# A nanobody interface with an Actinomycetota ATP-binding protein

The target was an ATP-binding protein from Actinomycetota.

Target sequence: MEIKIGIQHTARELNLESNLSAEEVEAAVAAALKDGGVLTLADEKDRKVLIPGSKIAYVELGEPTGRRVGFGAI

Starting nanobody, numbered sequentially: QVQLQESGGGLVQAGGSLRLSCAASGSISNFRVMGWYRQAPGKQREFVAISDGGIAIPAGSVKGRFTISRDNAKNTVYLQMNSLEPEDTAVYYCNVRNPGSDYWGQGTQVTVSA

In silico complex, binder last:
């Protein structure tokens, strides 16, 4: 699942591919937003991303690769 | 074939503790993501805790009471459940994942009496 993280006060967006479900990522984000928390996620290569919760502007949970079924091919 | 051996469930009084274990074996036994879900009667299955790359992520409802850990040498994930409440009563399912693969245990009953 692709995860996009918007950082406050910058146009830069972080992208990572995660092995987690949407529910699991939502739980991690919610914890990071509380009381000076830090969002810690691993990408598919086991590289860690650590983001202070106070610096997160938004988190977008992307769907897996879009539909690849051609129209009328079902 | 993948086999998941779950253990540690049972009946416990409120305020008590249990430790769940899930050992993976078979043709694939080394998983990137290992963790636990649960389902109470009449409710949807819900996330409890997972470990991904050594990063532990508990659900908000169990944070501070439940601790997930794993022993990679034994391909085993553990869930230490402390301060159990009757609302924790459910069937607990082990879940293990790699890219392109997803396996579930048979479930173990946890019952917390008042």
């Amino acid at each position: 699942m692709e995860i996009k993280i918007g950082i406050q006060h910058t146009a830069r967006e972080l992208n990572l591919e995660s092995n987690l479900s949407a529910e699991e990522v939502e739980a991690a984000v919610a914890a990071a937003l509380k009381d000076g928390g830090v969002l810690t996620l691993a990408d598919e290569k086991d590289r860690k991303v650590l983001i202070p919760g106070s610096k997160i502007a938004y988190v977008e949970l992307g769907e897996p690769t879009g539909r690849r079924v051609g129209f009328g091919a079902i | 074939q993948v086999q998941l051996q779950e253990s540690g469930g049972g009946l416990v009084q409120a305020g008590g503790s249990l430790r769940l274990s899930c050992a993976a074996s078979g043709s694939i036994s080394n998983f990137r993501v290992m963790g636990w879900y649960r389902q109470a009667p009449g409710k949807q299955r819900e996330f409890v805790a997972i470990s991904d790359g050594g990063i532990a992520i508990p659900a908000g409802s169990v944070k501070g009471r439940f601790t997930i850990s794993r022993d990679n040498a034994k391909n085993t994930v553990y869930l230490q459940m402390n301060s159990l409440e009757p609302e924790d009563t459910a069937v607990y399912y082990c879940n293990v994942r790699n890219p392109g693969s997803d396996y579930w245990g048979q479930g173990t009953q946890v019952t917390v009496s008042a």

Every structure and binding outcome here came from computation, not measurement.

## The binder's charged side chains

Step 1 introduced R32G, I55L and R97A, giving a far weaker predicted binder than the starting design. Binder R32 and R97 had formed salt bridges with target D46 and E24, respectively, while I55 had rested on target T40, L41, A42 and K48. The variant could not be placed reliably, plausibly because both charge pairs were gone.

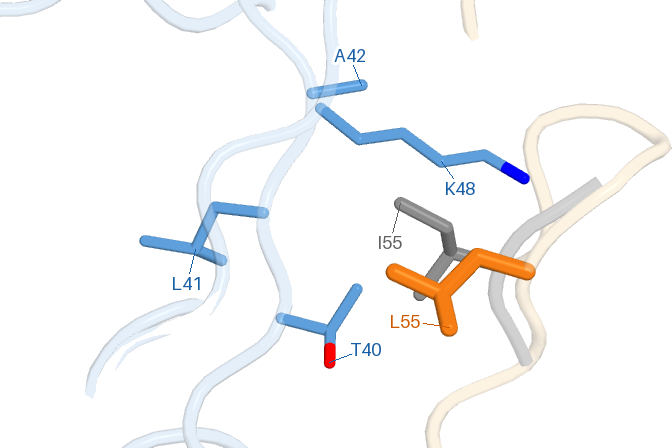
I55L overlaid on the parent's pose near target T40, L41, A42 and K48, with the old side chain gray, the new orange and target residues blue. Throughout, dashed lines are the polar contacts of just the one model drawn; the text goes by what most predictions agree on, which may be fewer bonds.

In step 2, the D52E and R97P variant had a much weaker modelled hold on the target. No dependable complex emerged. Proline could not keep the salt bridge to target E24, and glutamate lengthened an acidic side chain lying against target L20; either may have hurt.

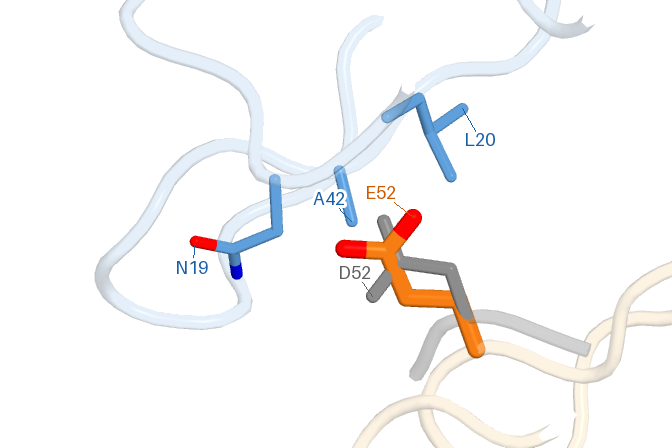
D52E overlaid on the parent's pose, with target N19, L20 and A42.

## Polar contacts around target N19 and D46

With R32N, I50V and P99S in step 3, predicted recognition improved. Binder N32 hydrogen-bonded to target N19 and D46, replacing arginine's salt bridge and backbone bonds. V50 kept its contact with target E24 but left L20, and S99 gained a hydrogen bond to target E44. Short polar groups may have suited this acidic edge, although no mutation was tested alone. This variant became the parent.

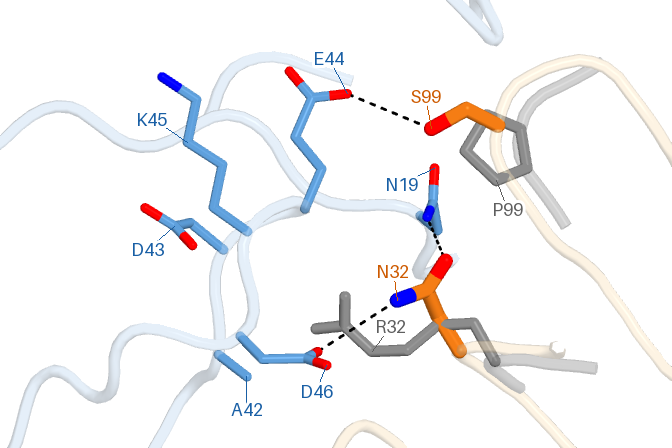
R32N and P99S beside target N19, E44 and D46.

Step 4 evaluated N32S, D52R and A59L, and this binder was predicted to bind more weakly than the parent. R52 hydrogen-bonded to target N19 and the backbone of A42 and D43, but the shorter binder S32 lost asparagine's bonds, and L59 made no lasting contact. The loss at position 32 may have outweighed the gain at 52.

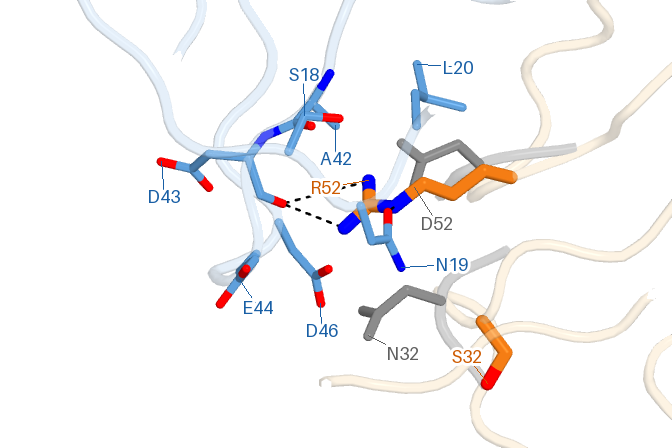
D52R and N32S near target N19, A42, D43 and D46.

In step 5, D52N and D102S tightened the computed grip. Binder D52 had sat close to the like charge of target D46. Neutral N52 kept the packing against target L20, added packing against A42 and hydrogen-bonded to that residue's backbone. Binder position 102 made no steady contact before or after, so exchanging the acid at 52 for an amide was the likelier cause. Both mutations were carried forward.

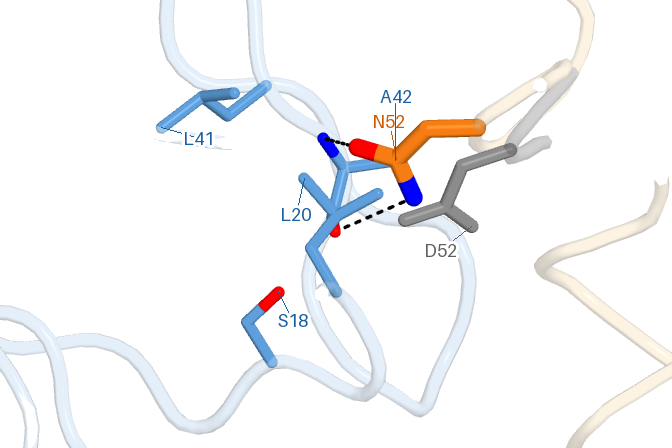
D52N with target S18, L20, L41 and A42.

The step 6 binder, with N32Q, V50I and N98S, was expected to bind less avidly than the parent. The longer Q32 still bonded to target N19 and D43 but lost the hydrogen bond to the E44 backbone. Binder I50 reached target L20 as binder I57 lost it, suggesting that added bulk merely redistributed the packing. Position 98 still only grazed the target.

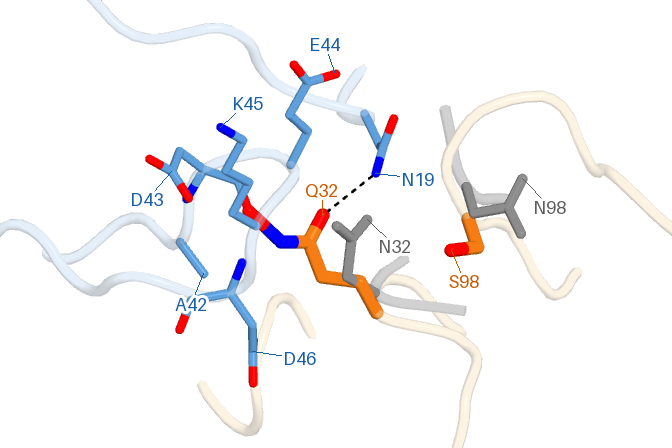
N32Q and N98S near target N19, D43 and E44.

## CDR2 against the target's helix and strands

Step 7 combined I55L, I57V and N98T, producing a far weaker predicted binder. L55 left target T40, L41 and K48 for L20 and A28, while the smaller binder V57 no longer reached target L20. Binder N32 and N52 lost hydrogen bonds, and T98 stayed peripheral. Leucine and isoleucine are similarly hydrophobic, so side-chain shape may have mattered at position 55.

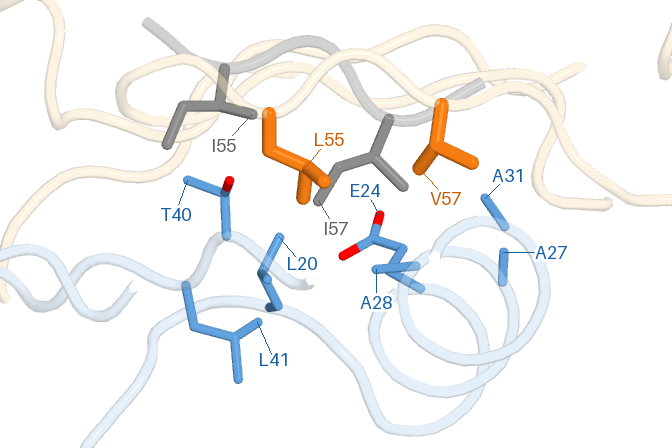
I57V and I55L among target L20, A27, A28, T40 and L41.

In the V50I, I55F and S99G variant of step 8, the modelled hold was much weaker. No trustworthy pose was found, leaving the cause uncertain. A phenyl ring may have fitted poorly where I55 met the target's strands, and glycine removed the serine that had bonded to target E44.

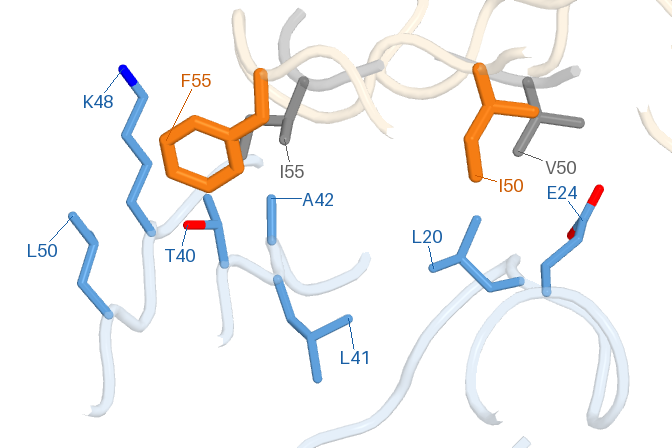
I55F and V50I with target L20, E24, T40, L41 and K48.

When step 9 made V33Q, I57A and N98I, predicted recognition deteriorated sharply. In the parent, V33 had packed against target N19 and L20, and I57 against target L20, A27 and A28. The variant had no credible placement. A polar glutamine and a small alanine probably covered this largely nonpolar patch poorly.

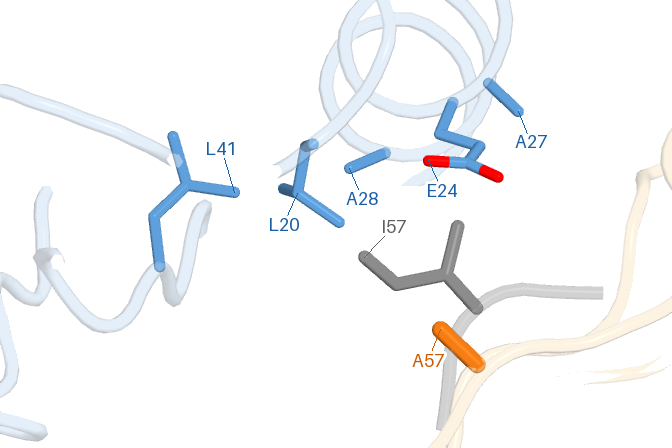
I57A overlaid on the parent's pose, with target L20, A27 and A28.

Step 10 tested G53S, A56P and G100V, and this binder was computed to bind more strongly than the parent. Where glycine had only brushed the surface, S53 packed against target D46 and hydrogen-bonded to it, as suits a hydroxyl beside an acid. Binder N32 lost its bond to the target D43 backbone. P56 and V100 made no steady contact, though they may have restrained their loops. All three mutations entered the parent.

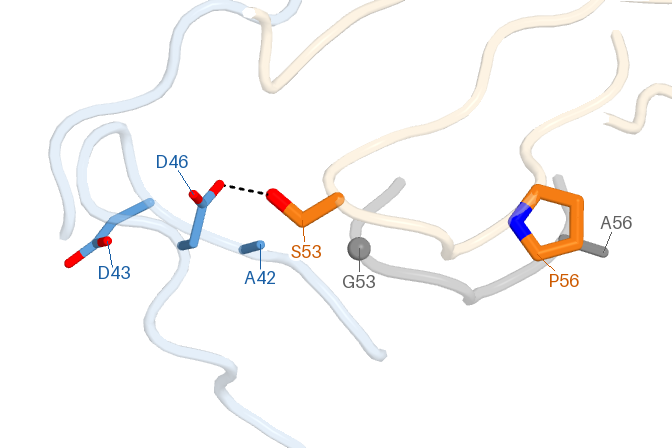
G53S and A56P, with target A42, D43 and D46.

## The surface around target L20 and E24

In step 11, S53G, I57M and R97P left the predicted grip far looser, with no reliable pose. Binder R97 had paired with target E24, bonded to the N19 backbone and lain against F71. Proline offered neither its charge nor its reach. Losing the S53 hydrogen bond and reshaping position 57 may have added to the damage.

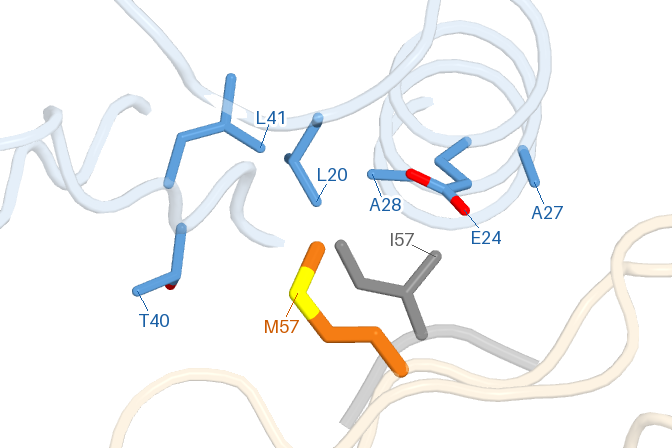
I57M overlaid on the parent's pose near target L20, A27 and A28.

The step 12 binder, carrying R97K and S99G, was expected to bind less avidly. K97 preserved the salt bridge to target E24 but lost the N19 backbone bond and the F71 contact. New hydrogen bonds from binder G99 and N32 apparently did not compensate. Arginine's broad guanidinium group thus seemed to supply more than charge.

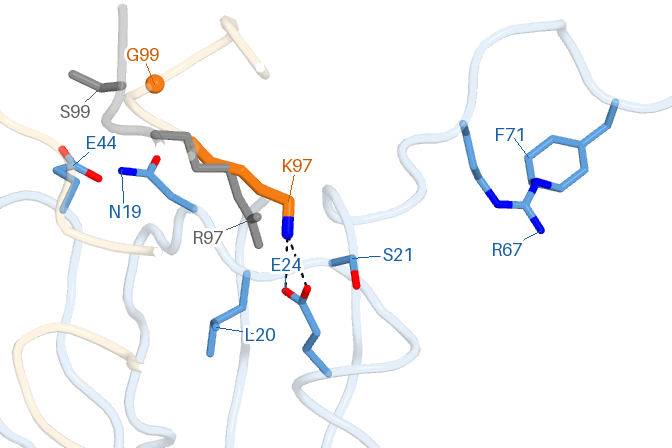
R97K and S99G with target N19, E24, E44 and F71.

Step 13 paired N52S with I57E and yielded a much weaker predicted binder, whose position was unresolved. Glutamate would have brought a charge onto nonpolar target L20, A27 and A28, near acidic E24. Serine may also have been too short to keep N52's bond to the target A42 backbone.

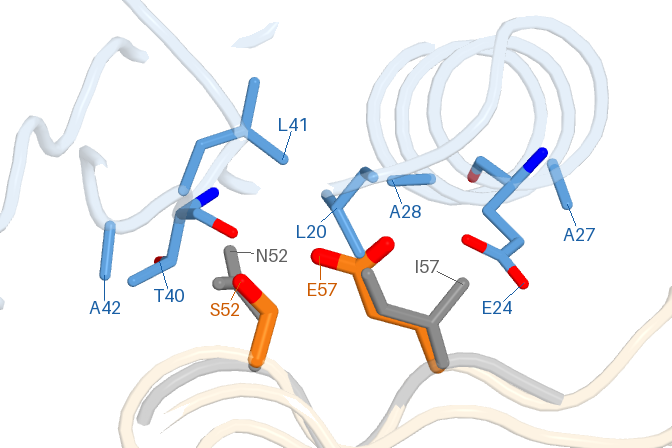
I57E and N52S overlaid on the parent's pose, with target L20, E24, A28 and A42.

In step 14, the I57F and R97W variant had a far weaker computed hold. Again, no convincing complex formed. Tryptophan could not form a salt bridge with target E24, and a rigid phenyl ring may have crowded the target helix at A27 and A28.

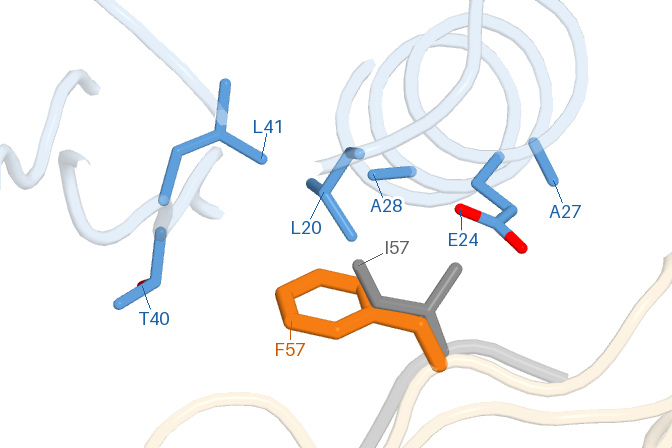
I57F overlaid on the parent's pose beside target L20, A27 and A28.

With I57M, N95D and S102D in step 15, predicted recognition deteriorated greatly. M57 retained target L20 but lost A27 and A28, suggesting that flexible methionine fitted the helix less well. Binder D95 and D102 made little or no contact, but added negative charge opposite an acidic site.

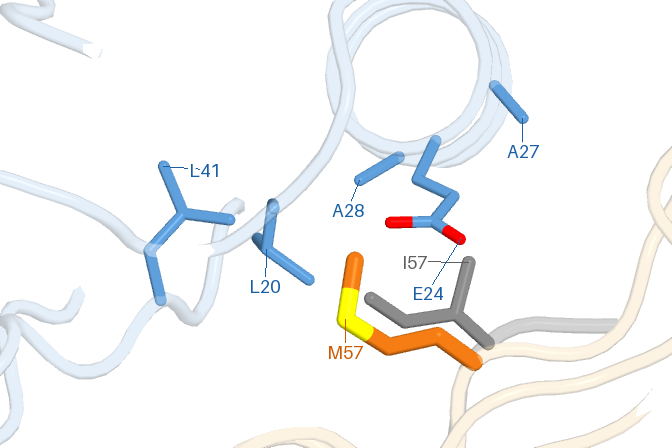
I57M with target L20, E24, A27, A28 and L41.

Step 16 evaluated I57L, S99Y and V100A, and this binder was predicted to bind far more weakly than the parent. L57 kept target A27 and A28 but exchanged L20 for E24. Binder Y99 only skimmed the surface, and A100 had no stable contact. These modest changes did not fully explain so large a drop.

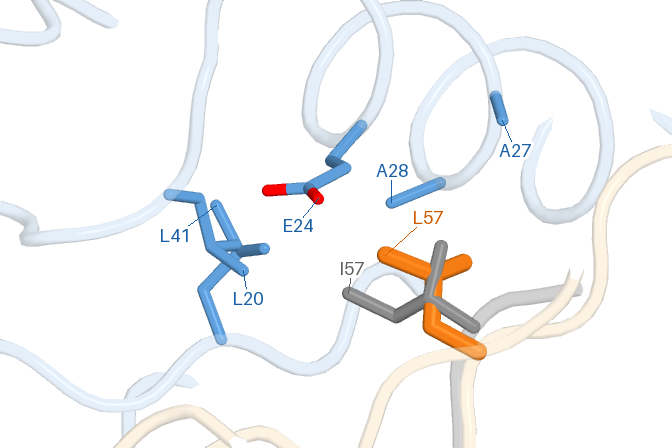
I57L with target L20, E24, A27, A28 and L41.

## CDR2 contacts with target E24, T40 and D46

In step 17, V50L and I55N made the modelled grip much looser. L50 still met target E24, but N55 replaced the packing on target T40, L41 and K48 with a hydrogen bond to T40. The binder shifted, gaining some hydrogen bonds while losing other contacts. Polar bonds appeared to be a poor substitute for isoleucine's fit.

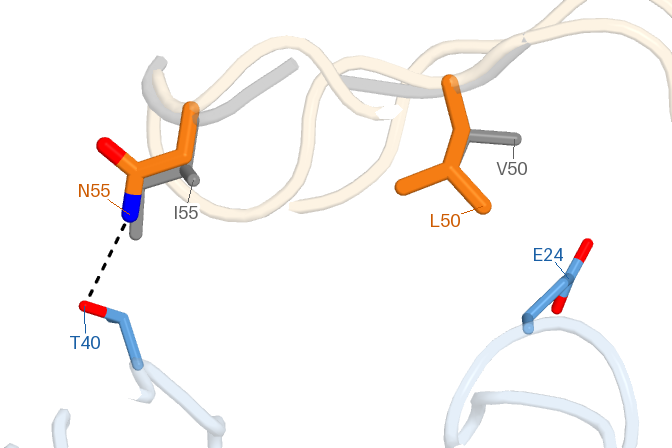
I55N and V50L near target E24 and T40, with the parent overlaid on the new pose.

The step 18 binder, with V50I, S53G and V100R, was expected to bind less avidly than the parent. I50 regained target L20, and binder R100 made no steady contact. G53 gave up the hydrogen bond and packing with target D46, which supported a role for the serine without isolating it.

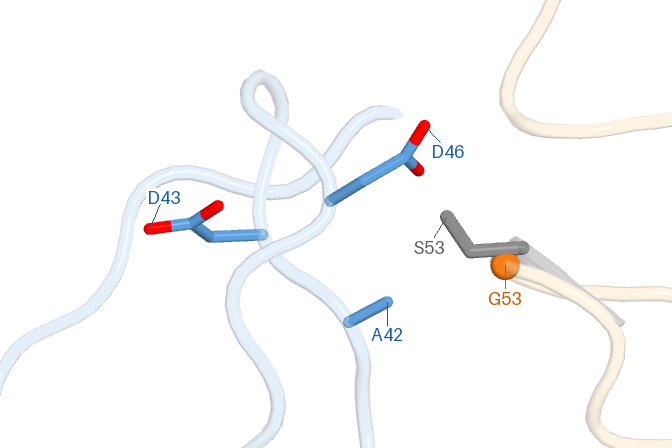
S53G beside target A42, D43 and D46.

## The whole interface

The best design came from step 10 and carried R32N, I50V, D52N, G53S, A56P, P99S, G100V and D102S. Its interface was modelled with confidence, and its predicted binding was far better than that of the starting design.

Final sequence: QVQLQESGGGLVQAGGSLRLSCAASGSISNFNVMGWYRQAPGKQREFVAVSNSGIPIPAGSVKGRFTISRDNAKNTVYLQMNSLEPEDTAVYYCNVRNSVSSYWGQGTQVTVSA

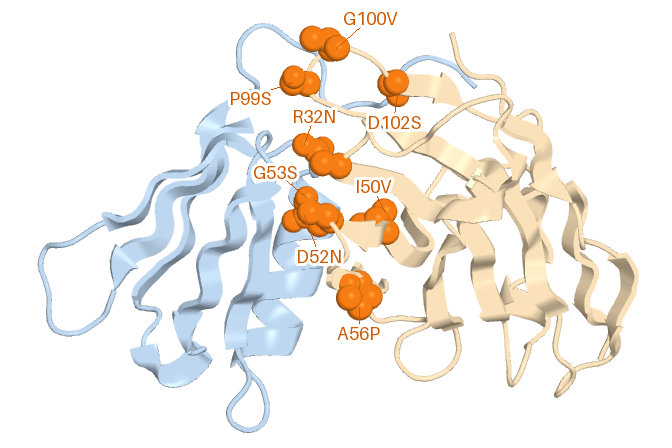
The final complex, with the target pale blue, the binder pale orange and side chains that differ from the start as orange spheres.

Because mutations always came in groups, preferences at single positions remain inferences. The predictions favored isoleucine at binder position 55, against target T40, L41 and K48, and at 57, across target L20, A27 and A28. They also favored binder R97, which joined target E24, N19 and F71, and compact valines at binder positions 33 and 50. Framework Y37, F47 and W104 contacted the target too, but were never varied.

Along the target stretch from A42 to D46, the predictions favored small, neutral hydrogen-bonding groups: binder N32, N52 and S53. They disfavored designs with a charge at binder position 52, a larger residue at 50, or any tested replacement of I55, I57 or R97, even a conservative one.